# Mutations at the interface of a nanobody designed against a bacterial glyoxalase

The binder, a nanobody (VHH), covers a surface of a bacterial glyoxalase made up of several loops, parts of the β-strands and a short helical stretch. Aromatic and aliphatic side chains lie among serines and charged residues there, and the loops expose backbone groups for hydrogen bonding.

Target sequence: MAAILGLGGLFIKSEDPAAMGAWYKQVLGIDWGEYGAIFPHPDRGFTLISGFKHTSHYFDPSPLPVMLNLIVDDLDGMLDRVKAAGVEPLGRDDSDPNGRFGWLIDPWGLKIELWQPPAPAG

Starting binder sequence: QLQLVESGGGLVQAGGSLRLSCTASGSLPFMGWFRQGPGKEREFVASINLLDDETYYVDSVKGRFTISRDNAKNTLYLQMNSLKSEDTAVYYCAATDGPRIAGADHWGKGTRVTVSS

Structure prediction before any mutation:
Amino acid sequence: MAAILGLGGLFIKSEDPAAMGAWYKQVLGIDWGEYGAIFPHPDRGFTLISGFKHTSHYFDPSPLPVMLNLIVDDLDGMLDRVKAAGVEPLGRDDSDPNGRFGWLIDPWGLKIELWQPPAPAG
Amino acid sequence: QLQLVESGGGLVQAGGSLRLSCTASGSLPFMGWFRQGPGKEREFVASINLLDDETYYVDSVKGRFTISRDNAKNTLYLQMNSLKSEDTAVYYCAATDGPRIAGADHWGKGTRVTVSS
Repeated sequence: MAAILGLGGLFIKSEDPAAMGAWYKQVLGIDWGEYGAIFPHPDRGFTLISGFKHTSHYFDPSPLPVMLNLIVDDLDGMLDRVKAAGVEPLGRDDSDPNGRFGWLIDPWGLKIELWQPPAPAG
Repeated sequence: QLQLVESGGGLVQAGGSLRLSCTASGSLPFMGWFRQGPGKEREFVASINLLDDETYYVDSVKGRFTISRDNAKNTLYLQMNSLKSEDTAVYYCAATDGPRIAGADHWGKGTRVTVSS
């Protein structure tokens, strides 16, 4: 029986894809090569596709109907890198039971949620 | 579209137990319980990741409260034991479309728990 095996990629239209790649490399440290960023599948965890109601404010102030969630190993370090690159984060939340979160918007209006999942229990 | 309905609240003596239920019209991977006591802000109580059954609790309820679920009935439970007067609150069920439970857009109307001393 045929099945979907997982998410193969996210593809974004851009007036200048090279400039987009350069920004993500400079600001987030993503290894953005000729064909974009290629992330190895993690040993554990999952990739989530979820629908938010169109009336949700969770993506604000982004006007786009999508938000990019990126898993990070160290939210403090990543936000320091973002600030050092001249980008002001929208905010952070360190108190959620499902981890630590930080937010920024790229120059094209896409909201980025940085997610440091919780440490393994005990 | 997702509907969350809490039940099981009531008046109980300190030291007693109560089981709250949250019946959902569907499920999302991250669900939890929050509460709001008199004159206080809403606070996190417990959550469950329905993909791997990992649970988290605020320190003040650890060892006394247990979150669990029944997937066949789309129902989330909160078993509350050894209740204290400070547990008096309206308890809310919440669900999120993403991994951050505090960013949930799906909330029930709440069920009142009163612990008399």

All structures and effects on binding described here are computed, not measured. Residues are numbered sequentially along each chain, without an antibody numbering scheme.

In the starting design, the binder's third complementarity-determining region (CDR3) reaches the target loops around Ser50 and Asp96, as well as target Phe101, Trp103 and Trp115 on the strands. Binder Pro29, Phe30 and Leu51 cover target Phe46 and Leu48, while binder Phe44 and Tyr56 meet target Pro97. Each candidate is made from and compared with the current lead, which is initially the starting design.

## 1. Ile101Leu

Ile101Leu, in CDR3, is predicted to leave binding essentially unchanged. Both residues hydrogen-bond to target Asp96 through their backbone and rest against target Pro97. The two isomers appear to offer the proline ring a similar nonpolar surface, and the current lead keeps isoleucine.

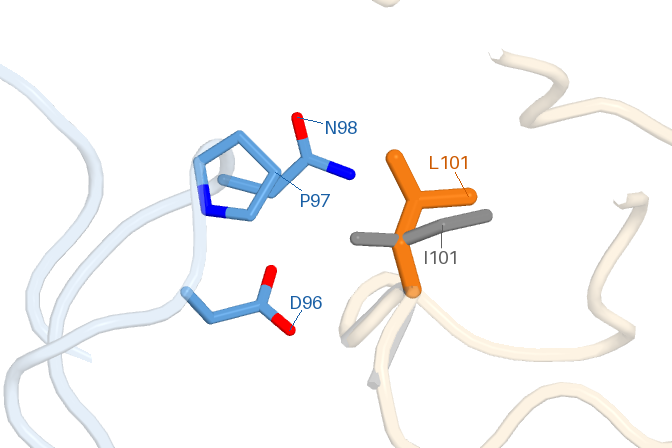
Ile101Leu beside target Asp96, Pro97 and Asn98, with the old side chain in gray, the new one in orange and target residues in blue. In every panel, a dashed line is a polar contact in that particular model; some don't hold up in repeat predictions, and the text doesn't count them.

## 2. Asp97Met

Near the start of CDR3, Asp97Met has no appreciable effect on predicted binding. Methionine preserves the backbone hydrogen bond to target Ser50 and the contacts with target Gly51 and Phe52, and adds packing against Ser50. Exchanging the charge for a flexible nonpolar chain seems to gain little, and aspartate stays.

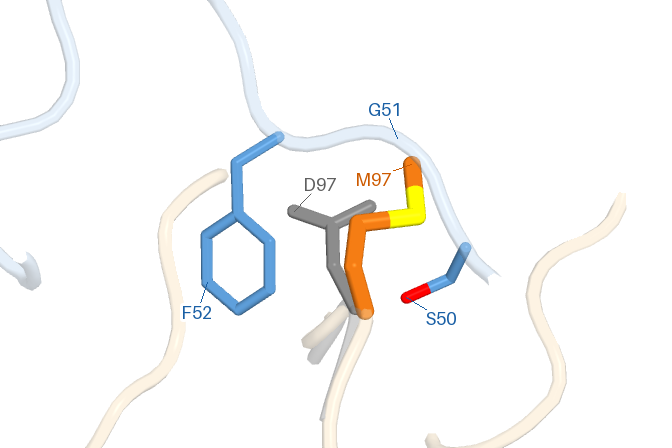
Asp97Met with target Ser50, Gly51 and Phe52.

## 3. Gly103Met

The CDR3 mutation Gly103Met is predicted to impair binding and is dropped. Glycine only grazes target Tyr58 in the helical stretch. The methionine candidate cannot be placed reliably on the target, so crowding by the long side chain is a plausible but unconfirmed cause.

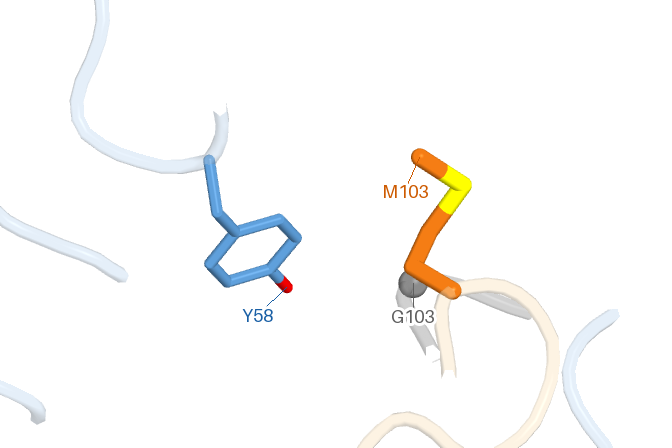
Gly103Met with target Tyr58.

## 4. Asp97Pro

Asp97Pro is predicted to improve binding, and this candidate becomes the current lead. Proline retains the backbone hydrogen bond to target Ser50 and lies against Ser50, Gly51 and Phe52, although binder Phe30 loses contact with target Phe46. Methionine makes the same local contacts without benefit, so the gain may come from the proline ring holding the backbone in a suitable shape.

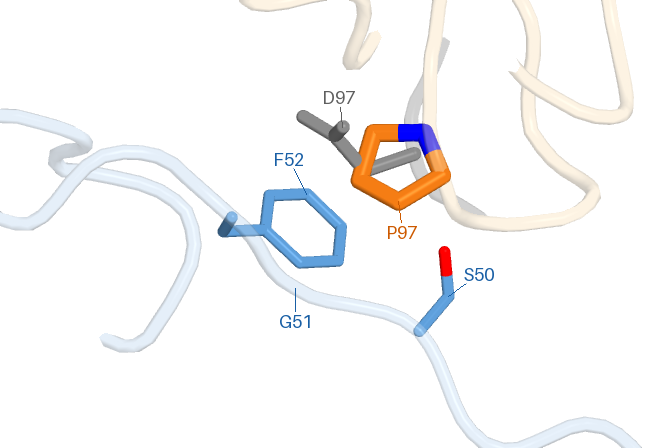
Asp97Pro beside target Ser50, Gly51 and Phe52.

## 5. Pro97Leu

At the same binder position, Pro97Leu impairs predicted binding, so proline is retained. Proline fits along target Ser50, Gly51 and Phe52, whereas the leucine model is too uncertain for contacts to be assigned. Hydrophobicity alone seems not to account for the advantage of proline.

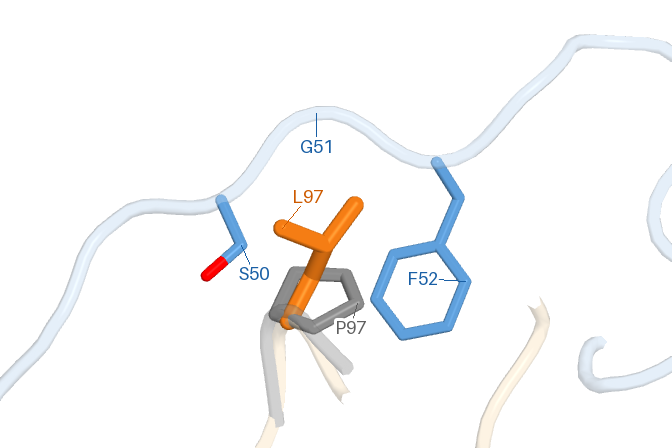
Binder Pro97Leu with target Ser50, Gly51 and Phe52.

## 6. Leu51Ile/Asp105Glu

The pair Leu51Ile/Asp105Glu is predicted to improve binding, and both mutations are carried forward. In CDR2, Ile51 keeps leucine's contact with target Phe46 and also reaches target Leu48, covering more of this nonpolar patch.

In CDR3, Asp105 hydrogen-bonds to target Ser56 in the starting design but only skims Phe52, Lys53 and Ser56 once binder Pro97 is present. Glutamate, longer by a methylene group, rests on Ser56 and hydrogen-bonds to it and to the backbone of target His57. Either mutation, or both, could supply the gain.

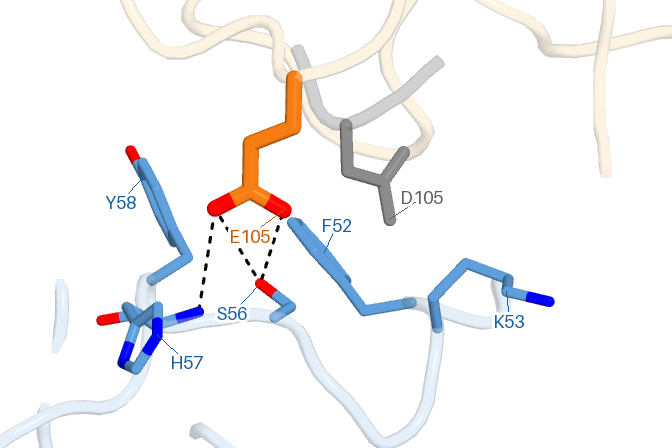
Asp105Glu with target Phe52, Lys53, Ser56, His57 and Tyr58.

## 7. Glu105Tyr

Glu105Tyr is predicted to impair binding and is not adopted. Tyrosine gives up the bonds to target Ser56 and His57, instead lying against target Lys53 and hydrogen-bonding to its backbone. Binder Phe30, Ser47 and Ile101 gain contacts with target Phe46, Pro97 and Asn98, respectively, but these apparently do not make up for the loss of glutamate.

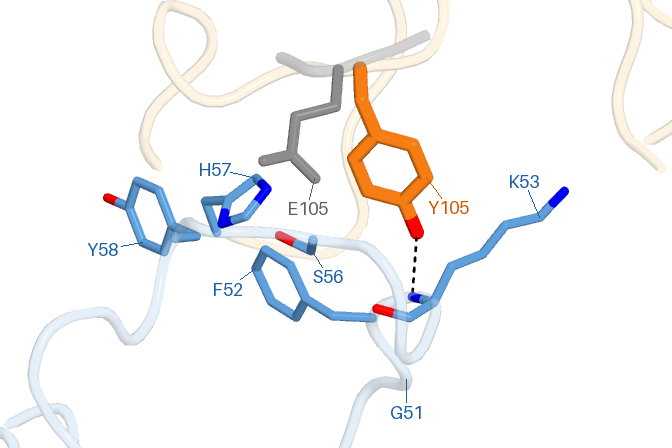
Glu105Tyr among target residues including Lys53, Ser56 and His57.

## 8. Glu105Ser

With Glu105Ser, predicted binding is impaired, and the current lead keeps glutamate. Serine makes no persistent contact with the target. Its hydroxyl can form hydrogen bonds, but the side chain is probably too short to reach target Ser56 and the His57 backbone.

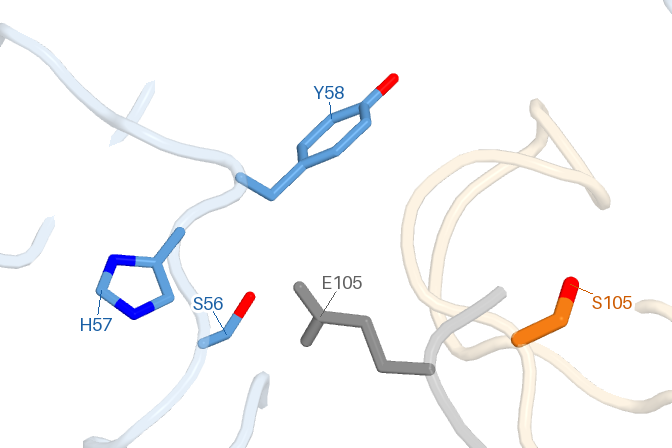
Glu105Ser with target Ser56, His57 and Tyr58.

## 9. Pro97Leu

Pro97Leu, now in a binder carrying Ile51 and Glu105, is predicted to impair binding severely. Proline supplies the backbone bond to target Ser50 and contacts with Gly51 and Phe52, while leucine again yields no dependable binding geometry. Its bulky, branched side chain may fit less easily than the smaller aspartate or the pliable methionine, but the model cannot show this. Proline stays.

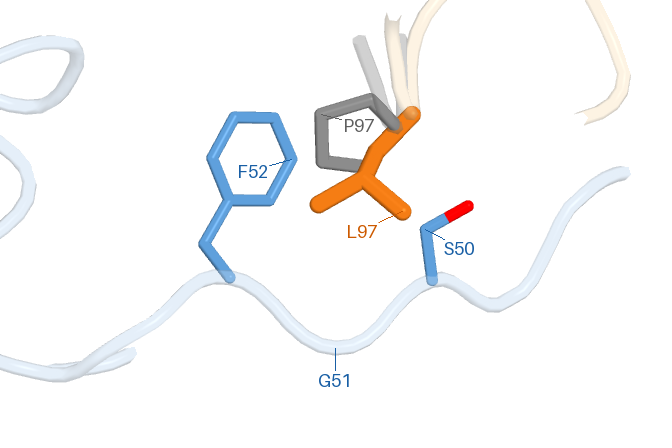
Binder Pro97Leu beside target Ser50, Gly51 and Phe52.

## 10. Ser47Thr

At the edge of CDR2, Ser47Thr is predicted to improve binding and joins the current lead. Serine only brushes target Pro97 and Asn98, whereas threonine settles against Pro97. The added methyl group plausibly fills space beside the nonpolar ring. The gain comes even though binder Phe30 loses contact with target Leu48 and binder Glu105 loses its bond to the target His57 backbone.

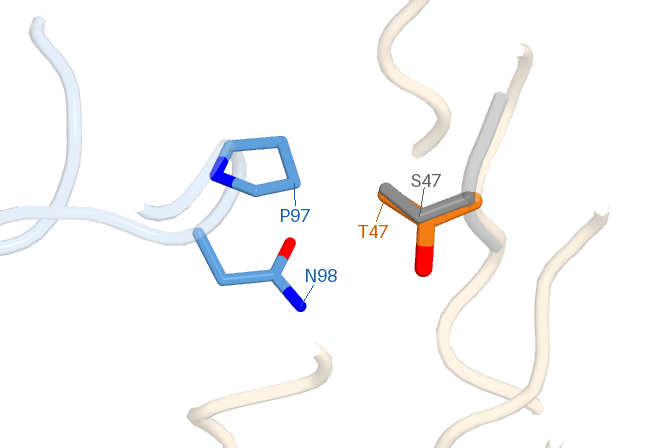
Ser47Thr with target Pro97 and Asn98.

## 11. Ala102Arg

Ala102Arg, in CDR3, improves predicted binding and is carried forward. Alanine offers only a backbone hydrogen bond to target Asp96. Arginine keeps that bond, lies along target Ser95 and Asp96, and hydrogen-bonds to both the side chain and backbone of Ser95. Elsewhere, binder Tyr56 regains contact with target Pro97, and binder Glu105 recovers its bond to target His57. The longer side chain appears to engage a part of the loop beyond alanine's reach.

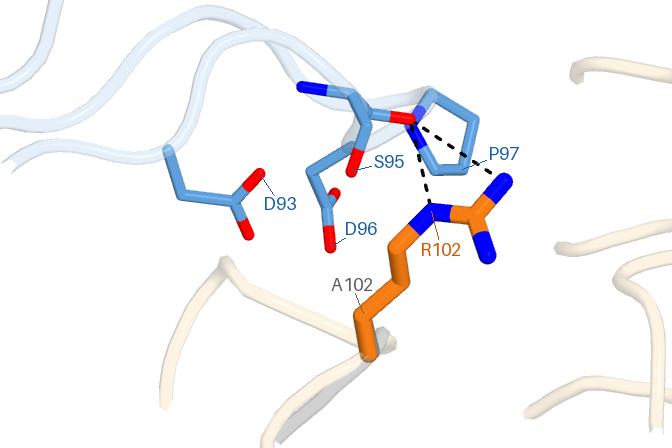
Ala102Arg with target Asp93, Ser95, Asp96 and Pro97.

## 12. Arg100Ile

The CDR3 mutation Arg100Ile is predicted to impair binding, so arginine remains. Arg100 forms a salt bridge with target Asp93 and lies against target Asp96, Phe101 and Trp103. Isoleucine keeps the latter contacts and adds target Tyr58, but loses Asp93. Binder Arg102 and Glu105 also lose some of their interactions. This site, both acidic and aromatic, seems better served by a long cationic side chain than by a purely nonpolar one.

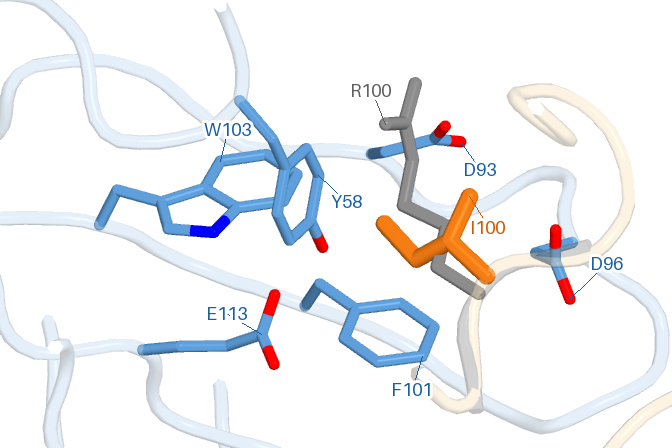
Arg100Ile with target Tyr58, Asp93, Asp96, Phe101, Trp103 and Glu113.

## 13. Arg102Leu

Predicted binding is about the same with Arg102Leu, and the current lead keeps arginine. Leucine loses the hydrogen bonds to target Ser95 but preserves the backbone bond to Asp96 and covers target Ser95, Asp96 and Pro97. This suggests that packing along the loop matters more here than positive charge, or that the added proline contact offsets the lost bonds.

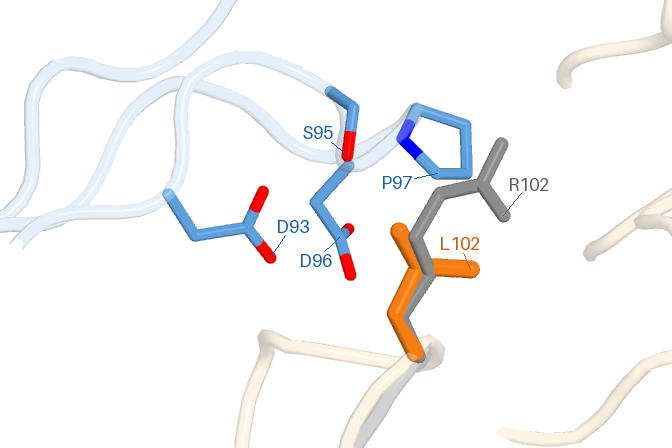
Arg102Leu beside target Asp93, Ser95, Asp96 and Pro97.

## 14. Glu105Ser

Introduced alongside binder Thr47 and Arg102, Glu105Ser is again predicted to impair binding and is set aside. The hydrogen bonds to target Ser56 and the His57 backbone disappear, and serine finds no lasting partner. The added contacts elsewhere do not appear to make glutamate dispensable.

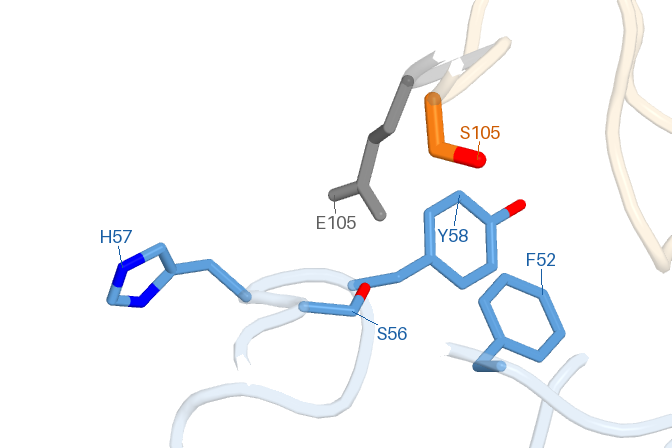
Glu105Ser with target Phe52, Ser56, His57 and Tyr58.

## 15. Gly103Ala

Gly103Ala makes little difference to predicted binding, so glycine stays. The new methyl group turns a marginal approach to target Tyr58 into a packing contact. However, binder Tyr56 parts from target Pro97, and binder Arg102 and Glu105 lose hydrogen bonding to the target Ser95 side chain and His57 backbone, respectively. These effects may cancel at a position that seems to accommodate alanine but not methionine.

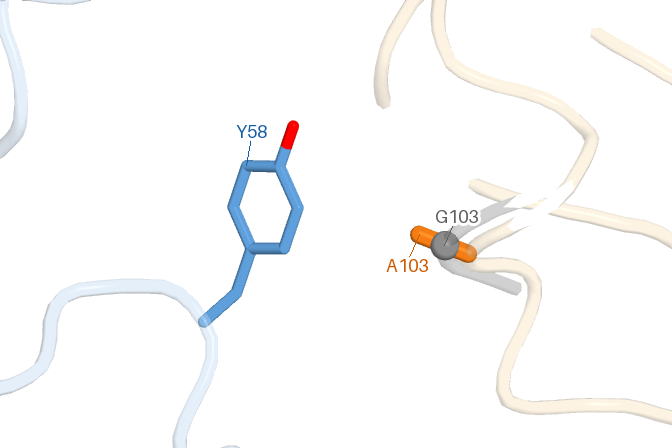
Gly103Ala beside target Tyr58.

## 16. Tyr56Thr

On the far flank of CDR2, Tyr56Thr is predicted to be roughly neutral for binding and is not carried forward. Tyrosine spans target Pro97 and Pro118, while the smaller threonine reaches only Pro97. The Pro118 contact therefore appears to contribute little.

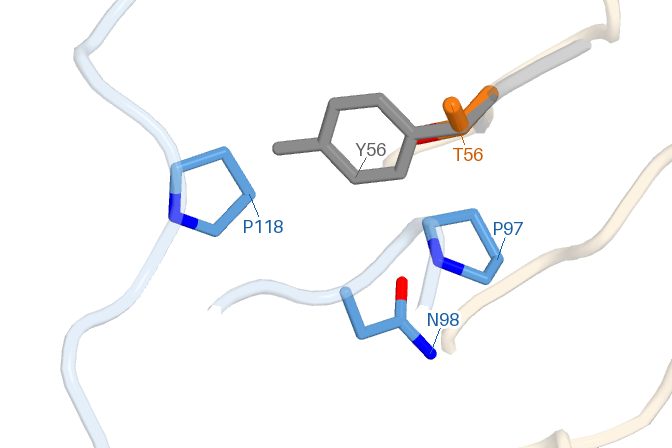
Tyr56Thr with target Pro97, Asn98 and Pro118.

## 17. Ile101Phe

Ile101Phe is predicted to impair binding, and isoleucine is retained. Phenylalanine keeps the backbone bond to target Asp96 and the contact with target Pro97, and adds Asn98. Binder Phe30 and Asn49 gain contacts with target Leu48 and Phe46, respectively, and binder Arg102 gains a salt bridge to target Asp93.

Against this, Arg102 loses its packing with target Ser95 and its bond to that residue's backbone, and binder Tyr56 leaves target Pro97. The larger ring may shift its neighbors into a less favorable arrangement despite the new contacts.

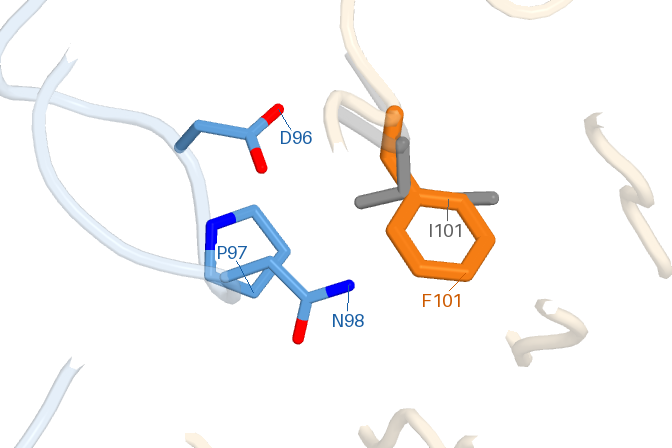
Ile101Phe with target Asp96, Pro97 and Asn98.

## 18. Ile101Leu/Glu105Asp

Together, Ile101Leu/Glu105Asp are predicted to impair binding greatly, and neither is kept. Leucine reproduces isoleucine's contacts with target Asp96 and Pro97. Aspartate still engages target Ser56 but misses the His57 backbone, and binder Arg102 loses its bond to the target Ser95 backbone. Because Ile101Leu alone is neutral in the starting design, the shorter acid is the likelier cause, although neither mutation is isolated in this background.

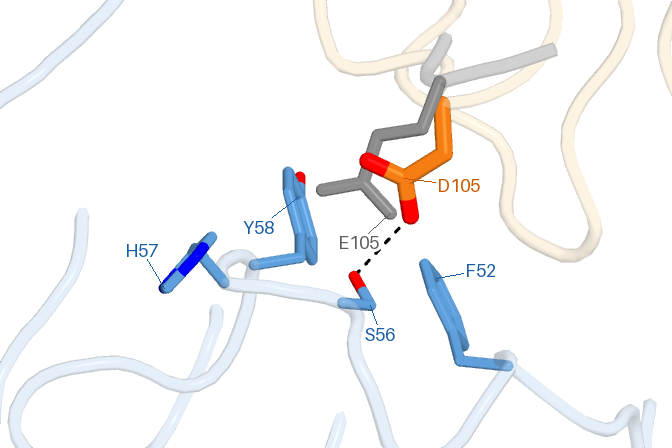
Glu105Asp with target Phe52, Ser56, His57 and Tyr58.

## 19. Ile101Glu

Ile101Glu sharply impairs predicted binding, leaving the current lead unchanged. Glutamate keeps both the backbone bond to target Asp96 and the packing against target Pro97, so the contacts do not explain the result. One possibility is the cost of partly burying a negative charge beside a proline ring in an already acidic loop.

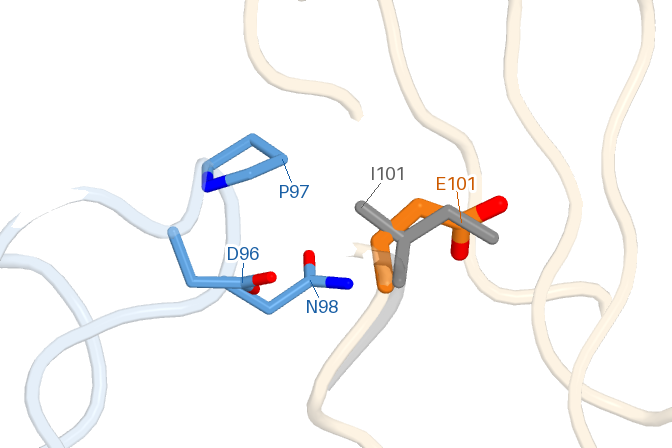
Ile101Glu beside target Asp96, Pro97 and Asn98.

## Final design

The best design in the series is candidate 11, which carries Ser47Thr/Leu51Ile/Asp97Pro/Ala102Arg/Asp105Glu. It is predicted to bind far better than the starting design, and its interface is modelled with confidence.

Final binder sequence: QLQLVESGGGLVQAGGSLRLSCTASGSLPFMGWFRQGPGKEREFVATINLIDDETYYVDSVKGRFTISRDNAKNTLYLQMNSLKSEDTAVYYCAATPGPRIRGAEHWGKGTRVTVSS

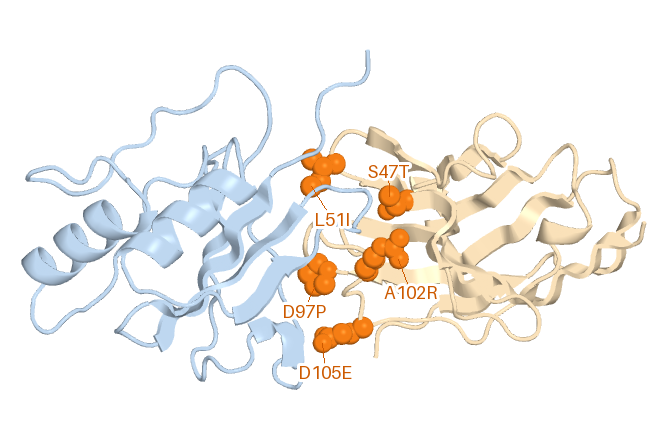
The whole final complex, with the target in pale blue, the binder in pale orange and side chains that differ from the start as orange spheres.

## What the target wants from a binder

The predictions favor an interface carried mainly by CDR3, whose backbone hydrogen-bonds to target Ser50, Asp96 and Asn98. Proline is preferred at binder position 97, probably for its rigidity. Position 100 favors arginine, which pairs with target Asp93 while lying on aromatic rings, and position 105 favors glutamate, which can reach both target Ser56 and the His57 backbone. Position 101 suits a medium-sized aliphatic residue, and position 102 a side chain long enough to lie along target Ser95 and Asp96, whether arginine or leucine. Binder Pro99, against target Phe101 and Trp115, and binder His106, against target Lys53, are not varied, so their importance is untested.

Outside CDR3, the favored design surrounds target Pro97 with binder Phe44, Thr47 and Tyr56. Threonine is preferred to serine at position 47 and is tolerated at 56. Binder Ile51 covers target Phe46 and Leu48, though its effect is not separated from that of Glu105.

The predictions disfavor leucine at binder position 97, isoleucine at 100, phenylalanine and especially glutamate at 101, and methionine at 103, where glycine or alanine fits. At position 105 they disfavor serine, tyrosine and probably aspartate.